# A nanobody against a cyclic-phosphate processing receiver domain

The starting design is a nanobody whose loops sit across helices and neighbouring loop residues of the target, a cyclic-phosphate processing Receiver domain-containing protein.

Target sequence: MELTKRLLFLDEIRYPIEAHHYTKQDIFLRKDWHIVRNYEQFVSRILEKGLPEMISFDHDLADEHYLNPDSQEFVEKTGYDCAKWLVEYCMDNYLDLPKFYCHSMNPVGKENIESLLKNFKNY

Starting nanobody: QVQLVESGGGLVQPGGSLRLSCAASRSSSRIVYVGWYRQAPGKERESVASHRFLSPPKYADSVKGRFTISRDNAKNTVYLQMNSLKPEDTAVYYCTTRALRERELSWGQGTQVTVSS

Predicted complex (target, then binder):
């Protein structure tokens, strides 16, 4: 029987244990975290496996695939963009949000992600 | 079983203003789409204004700059502010919503707006 990865951790470089050190959240000690490093991996994981039990977000992903001064296709994607995609996915599929946390050390990014998700959850 | 009750309609002179309200009595599911439609005598029902969560509001060309859709989540109420009203705005106005878990729109019974001298 394979161990199911029920939790999703979005962070460019860190592991859940590192987030435990500064957040003090014991949830990061669980062994069933799947780690995604950018927007594309975040979206692909959810499309392939469905919604996880919980998602923990970082904001700063440094996704170079989307850097461009052009008007349309080349925009840096952040954890906020992942959160926006998640909300639209839930709306389009008639689903409630999973549990969520934001482990970002970027205070503005953290507030933006938390405000979006909390506003949708309570909306 | 969402119930929607529109209010705020009435008779107004050209150039006047009205604010329509739509109270939703349902408390169980998150409303992710709100909209206003209207139907004038002899015409098909048309979208006037709508707002989907995370998207900018959309407006029919005939009302852009004059009408504003808004929402008060604490009161579970949707509004349509109608300014610079014209006789062609005369219609029954319907509120509509979609809850997160529902595929279909819920509709109110409508409120009459008449713009006449």
């Amino acid at each position: 029987m394979e161990l199911t990865k029920r939790l999703l951790f979005l962070d460019e470089i860190r592991y859940p244990i590192e987030a435990h050190h500064y957040t003090k959240q014991d949830i990061f000690l669980r062994k069933d975290w799947h780690i995604v490093r950018n927007y594309e991996q975040f979206v692909s994981r959810i499309l392939e496996k469905g919604l996880p039990e919980m998602i923990s977000f970082d904001h700063d992903l440094a996704d170079e695939h989307y850097l461009n001064p052009d008007s349309q296709e080349f925009v840096e994607k952040t954890g906020y963009d992942c959160a926006k995609w998640l909300v639209e996915y839930c709306m389009d599929n008639y689903l409630d949000l999973p549990k969520f946390y934001c482990h970002s050390m970027n205070p503005v990014g953290k507030e933006n992600i938390e405000s979006l998700l909390k506003n949708f959850k309570n909306y | 079983q969402v119930q929607l009750v529109e209010s705020g309609g009435g008779l107004v002179q050209p150039g006047g203003s009205l604010r329509l309200s739509c109270a939703a009595s349902r408390s169980s599911s998150r409303i992710v789409y709100v909209g206003w439609y209207r139907q004038a005598p002899g015409k098909e029902r048309e979208s006037v204004a709508s707002h989907r969560f995370l998207s900018p509001p959309k407006y029919a060309d005939s009302v852009k700059g004059r009408f504003t859709i808004s929402r008060d989540n604490a009161k579970n109420t949707v509004y349509l502010q109608m300014n610079s009203l014209k006789p062609e705005d005369t219609a029954v106005y319907y509120c509509t919503t979609r809850a997160l878990r529902e595929r279909e729109l819920s509709w109110g019974q409508g409120t009459q707006v008449t713009v006449s001298s």

The binder's Val32 (CDR1), Phe53 (CDR2) and Leu100 (CDR3) gather around the target's Met91 and Phe120, while binder arginines reach the target's Asp92, Asp96 and backbone. Numbering runs sequentially along each chain, without an antibody scheme. Nothing here is measured: every structure and outcome is a prediction.

## CDR1 and the edge of the site

Does S28D+Y33E compromise predicted binding? No, it strengthens it, and this design becomes the current lead. Neither CDR1 position touches the target steadily, before or after, and the binder's Arg30 stops resting against the target's Asn122. The contacts do not explain the gain, and neither edit can be credited alone.

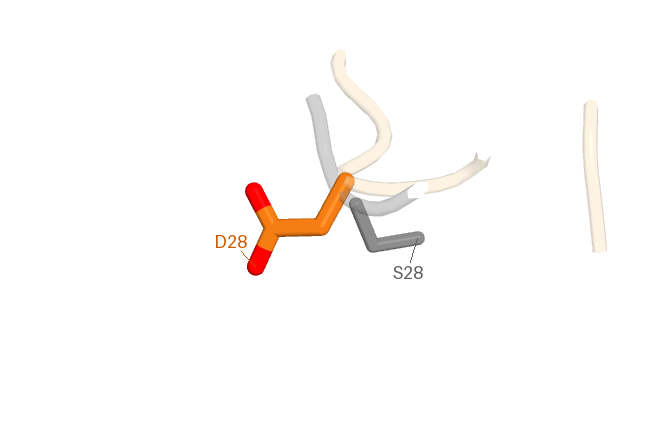
S28D, with no target residue near enough to draw; close-ups show old side chains in gray, new ones in orange and target residues in blue. Dashes in these pictures mark polar contacts in a single prediction; some don't hold up in repeat predictions, and the text doesn't count them.

What does R30L+L54S do to target engagement? It probably weakens it, so the current lead stays. In that lead, the binder's Arg30 forms a salt bridge with the target's Asp96 and hydrogen-bonds to the backbone of Phe120 and Lys121. A leucine side chain can do neither, and only grazes the target's Leu116. In CDR2, Ser54 gives up leucine's hydrophobic contact with the target's Val87 and Leu116, instead touching Lys84 and hydrogen-bonding to Glu88. The whole binder sits differently, and either edit could be responsible.

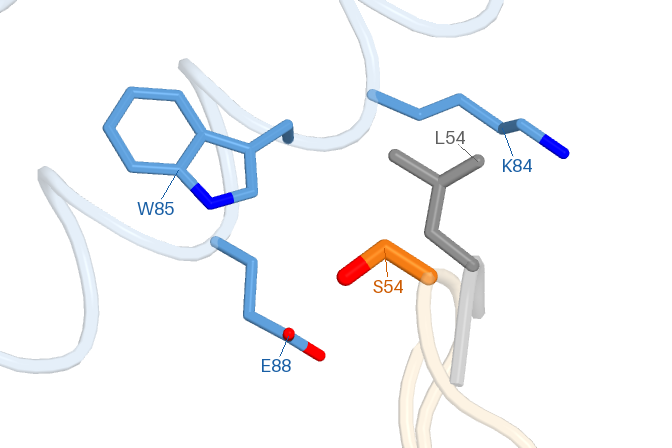
L54S beside the target's Lys84, Trp85 and Glu88, with the old binder laid onto the new pose.

Is predicted binding lower or higher after R30Y+L100Y? Much lower, and both edits are dropped. The binder can no longer be placed reliably, so the old contacts are the only guide. Besides removing Arg30, this design replaces the binder's Leu100, which nestles against the target's Met91, Leu95, Asp96 and Phe120. A rigid ring with a polar tip may fit poorly at either position.

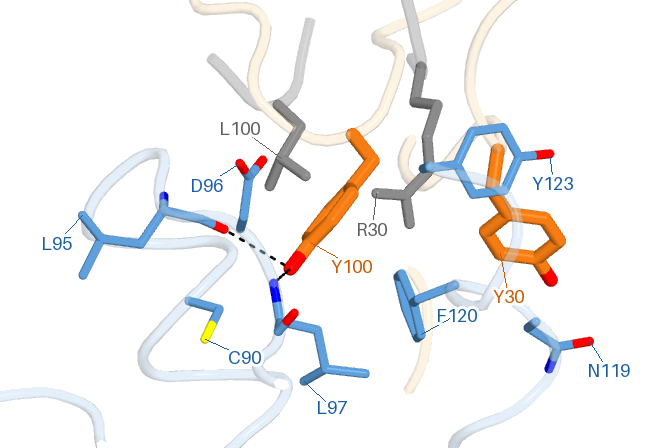
R30Y+L100Y, with target residues including Leu95, Asp96, Phe120 and Tyr123.

If R30Q were made, would you expect a stronger or weaker binder? Stronger, and it becomes the current lead. Gln30 loses the salt bridge to the target's Asp96 and the hydrogen bond to Lys121, but still lies against Lys121 and bonds to the Phe120 backbone. Elsewhere, the binder's Arg52 gains a salt bridge with the target's Glu88, Phe53 reaches Leu116, and framework Arg71 bonds to the Tyr123 backbone, while Leu100 leaves Asp96. Position 30 evidently needs no charge, and a shorter, flexible hydrogen-bond donor may let the other loops settle better.

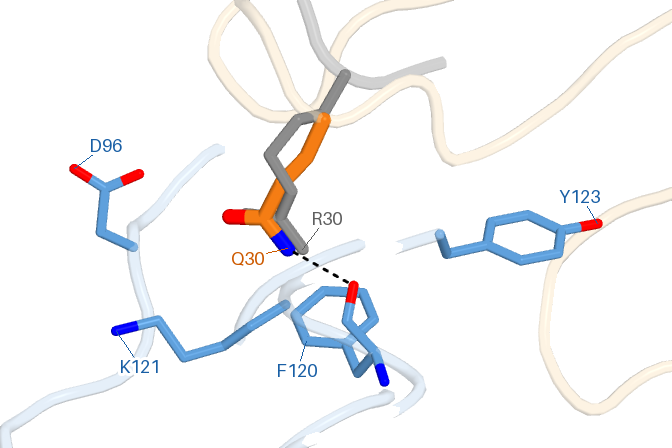
R30Q near the target's Asp96, Phe120, Lys121 and Tyr123.

## CDR2, CDR3 and the patch around Met91

Does F53G+R103K compromise predicted binding? Yes, severely, and the current lead stands. The binder's Phe53 covers the target's Val87, Met91, Leu116, Asn119, Phe120 and Tyr123, while Arg103 leans on Tyr94. The new design has no dependable placement. Glycine would leave a broad, largely nonpolar surface uncovered, which seems the likelier cause, though the lysine is not tested separately.

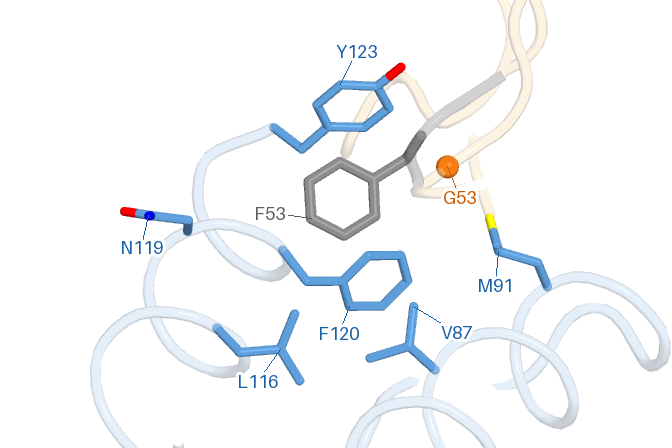
F53G facing the target's Val87, Met91, Leu116, Asn119, Phe120 and Tyr123.

What does P57E do to target engagement? Probably little, and it is not kept. Neither proline nor glutamate at this CDR2 position makes lasting contact with the target. The binder's Arg71 loses its hydrogen bond to the target's Tyr123 backbone, apparently at little cost.

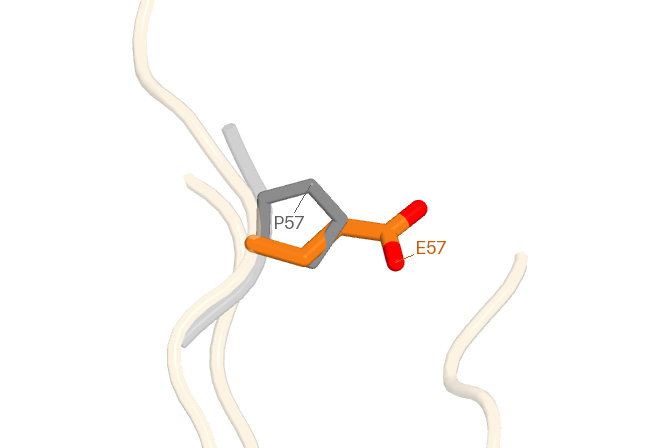
P57E, with no target residue close enough to draw.

Is predicted binding lower or higher after F53Y+L100T? Far lower, so neither edit is carried forward. The binder's Tyr53 keeps most of phenylalanine's neighbours and adds a hydrogen bond to the target's Leu116 backbone, but loses Met91. The smaller, more polar Thr100 keeps the target's Leu95 and lets go of Met91 and Phe120. The binder's Arg52 also loses its salt bridge to Glu88, and Arg98 its bond to the Met91 backbone. The new hydrogen bond seems a poor exchange for the hold around the target's Met91.

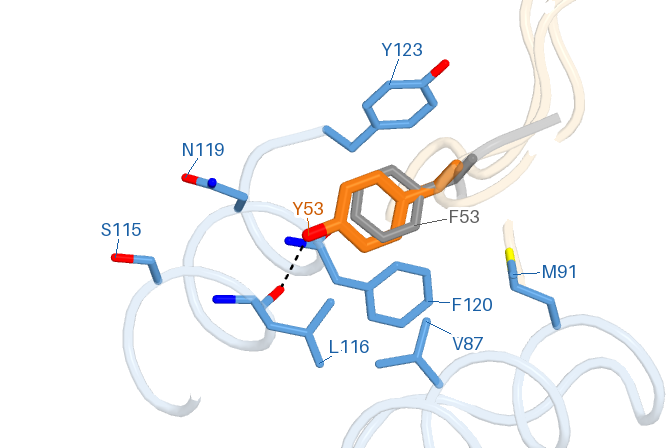
F53Y among target residues including Val87, Met91, Leu116 and Phe120.

If F53M+L100W were made, would you expect a stronger or weaker binder? Much weaker, with no trustworthy model of the complex, and the current lead is unchanged. Both replacements are hydrophobic, so that property alone is not enough. Methionine lacks the flat face that the binder's Phe53 presents, and tryptophan may be too bulky to lie against the target's Met91, Leu95 and Phe120.

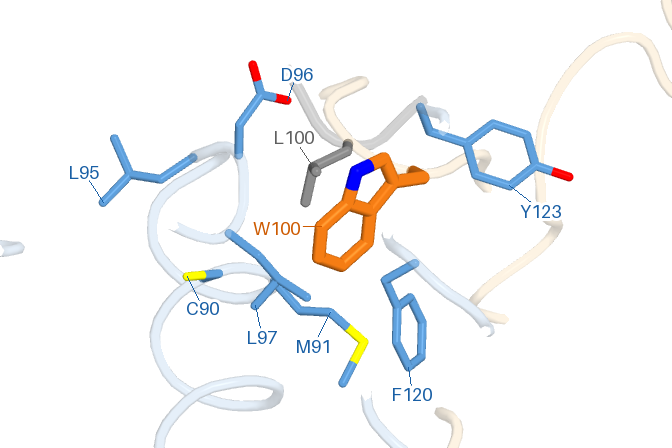
L100W with target residues including Met91, Leu95, Asp96 and Phe120.

Does F53I+L100V compromise predicted binding? Yes, greatly, and it is set aside. Again the binder finds no convincing position. Both new side chains are smaller and branch next to the backbone, so they may fall short of the target's Met91 and Phe120. Shape probably matters here, although these paired edits cannot show which position is more sensitive.

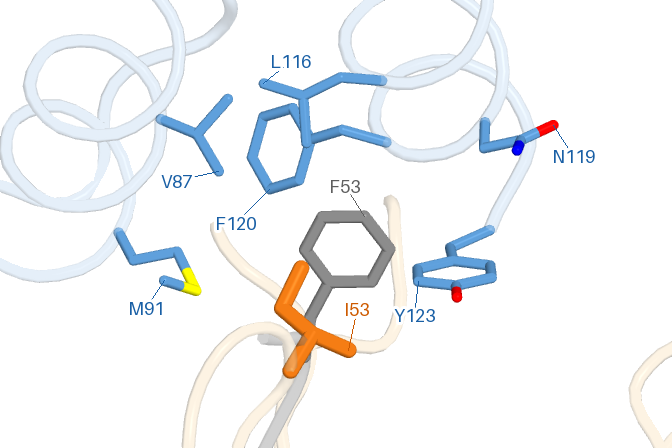
F53I against the target's Val87, Met91, Leu116, Asn119, Phe120 and Tyr123.

## The loops around the patch

What does S29N+A99R do to target engagement? It probably strengthens it, and this design becomes the current lead. Neither position 29 in CDR1 nor position 99 in CDR3 holds a steady target contact, before or after. However, the binder's Arg26 now hydrogen-bonds to the backbone of the target's Asn122. An indirect effect on loop shape is plausible, but cannot be assigned to one edit.

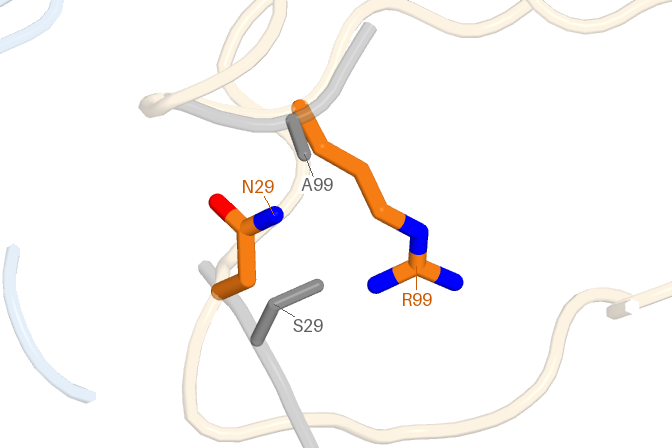
S29N+A99R, with no target residue near enough to show.

Is predicted binding lower or higher after R52K+L54M? Much lower, and the current lead remains. The binder's Arg52 forms salt bridges with the target's Glu88 and Asp92 and touches Met91, while Leu54 rests against Lys84, Val87 and Leu116. The edits look conservative, yet the model cannot settle on a binding arrangement. Lysine may not span both acids as arginine's broad guanidinium group does, and methionine is more flexible and differently shaped than leucine.

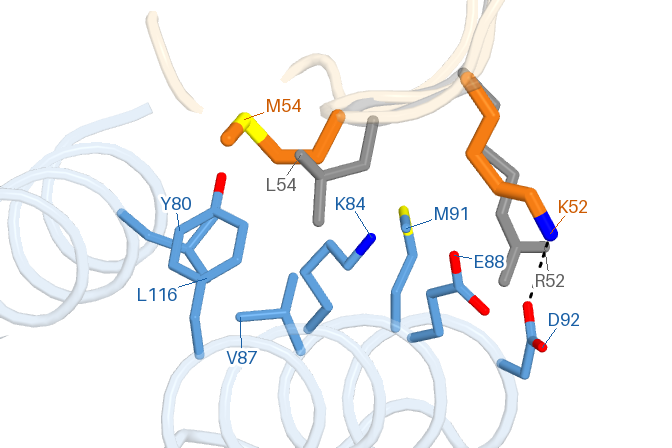
R52K+L54M with target residues including Lys84, Val87, Glu88, Asp92 and Leu116.

If R26I+V32R were made, would you expect a stronger or weaker binder? Far weaker, with no reliable placement, so both edits are discarded. Isoleucine cannot offer the side-chain hydrogen bonds of the binder's Arg26, which reaches the target's Asn122. Arg32 puts a long, charged side chain where a compact valine meets the target's Met91 and Phe120, a likely mismatch.

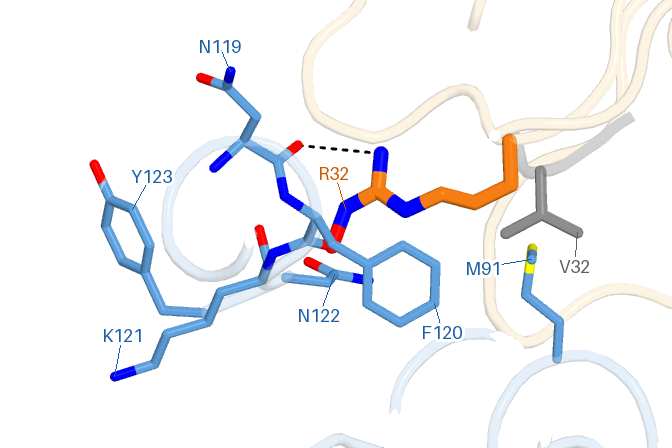
V32R near target residues including Met91, Phe120, Lys121 and Tyr123.

Does P57E compromise predicted binding now that the current lead carries Asn29 and Arg99? No, binding is about the same, and the edit is again left out. The binder's position 57 still has no steady target contact, though Arg26 loses its bond to the target's Asn122.

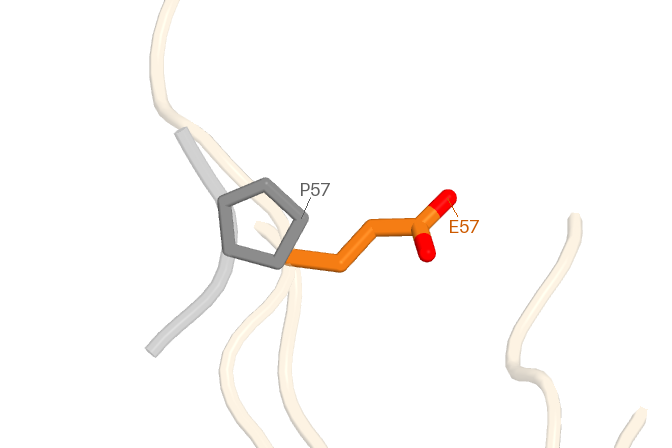
P57E, with no target residue within drawing range.

What does P56S do to target engagement? Probably little, so the current lead stays. Neither residue at this CDR2 position engages the target steadily. The bond between the binder's Arg26 and the target's Asn122 disappears here too, suggesting that it contributes little.

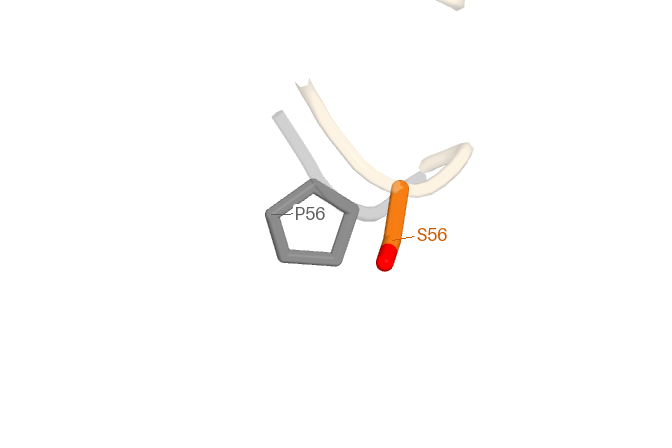
P56S, with no target residue close enough to show.

Is predicted binding lower or higher after V32K? Far lower, and the edit is rejected. This single change leaves the binder without a credible position on the target. Lysine, like arginine, probably brings too much length and charge to the nonpolar surface of the target's Met91 and Phe120. That suggests position 32 could also account for the result of R26I+V32R.

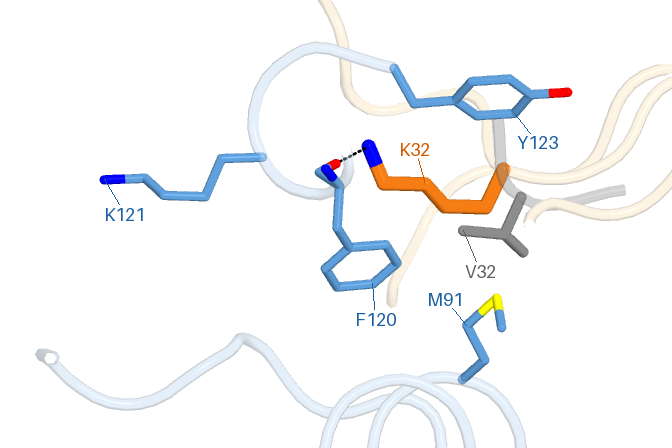
V32K beside the target's Met91, Phe120, Lys121 and Tyr123.

## CDR3 and the loop around Tyr94

If R26Y+R98Y were made, would you expect a stronger or weaker binder? Much weaker, and the current lead holds. No dependable complex emerges. The binder's Arg98 hydrogen-bonds to the target's Met91 backbone and lies against Tyr94, and a stiff tyrosine may be unable to do both. Since Arg26's bond to the target's Asn122 seems dispensable, position 98 is the stronger suspect, though it is not isolated.

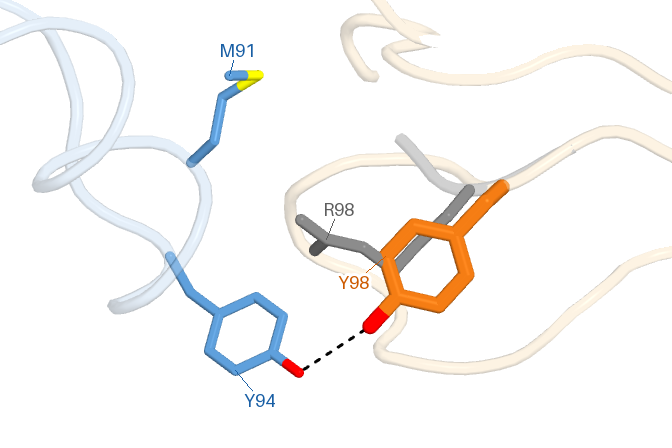
R98Y next to the target's Met91 and Tyr94.

Does R101K+R103L compromise predicted binding? Yes, heavily, and it is not adopted. The binder's Lys101 keeps the salt bridge to the target's Asp96, and Leu103 still touches Tyr94, so the local contacts do not explain the loss. Elsewhere, the binder's Gln30 and Arg98 lose their bonds to the target's backbone, and Leu54 leaves Lys84. His51 gains a hydrogen bond to the target's Tyr123, which apparently fails to offset the wider loosening.

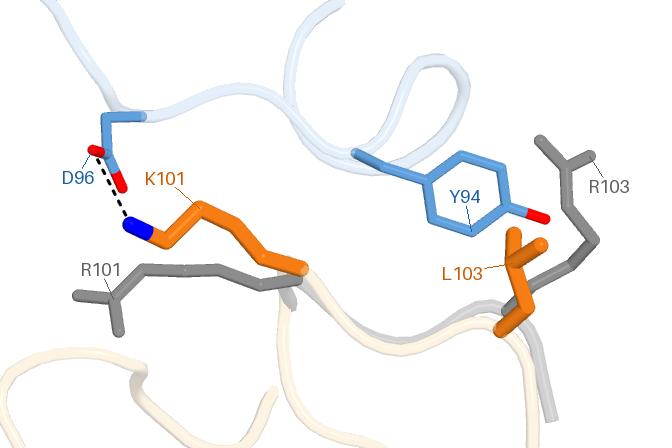
R101K+R103L beside the target's Tyr94 and Asp96.

## What the target asks of a binder

The best design overall carries S28D+S29N+R30Q+Y33E+A99R. It is predicted to bind far better than the start, with moderate confidence in the modelled interface.

Its sequence: QVQLVESGGGLVQPGGSLRLSCAASRSDNQIVEVGWYRQAPGKERESVASHRFLSPPKYADSVKGRFTISRDNAKNTVYLQMNSLKPEDTAVYYCTTRRLRERELSWGQGTQVTVSS

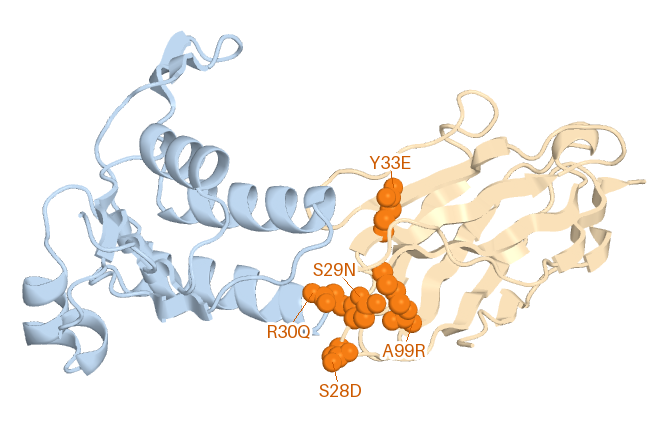
The final complex, with the target pale blue, the binder pale orange and side chains that differ from the start as orange spheres.

The predictions favor a closely fitted hydrophobic centre: the binder's compact Val32, aromatic Phe53 and aliphatic Leu100 around the target's Met91 and Phe120, with Leu54 against Val87 and Leu116. Around it, they favor a neutral hydrogen-bond donor, Gln30, at the target's Phe120 backbone. They also favor keeping the binder's arginines: Arg52 at Glu88 and Asp92, Arg98 at the Met91 backbone, Arg101 at Asp96 and Arg103 at Tyr94. Apart from positions 30 and 32, this evidence comes from paired edits.

The modelled gains come from the rim and from positions without steady target contact, while the changes tried at binder positions 56 and 57 make little difference. The predictions argue against a long, positively charged side chain at 32, against reshaping 53 and 100, and against assuming that lysine can stand in for arginine.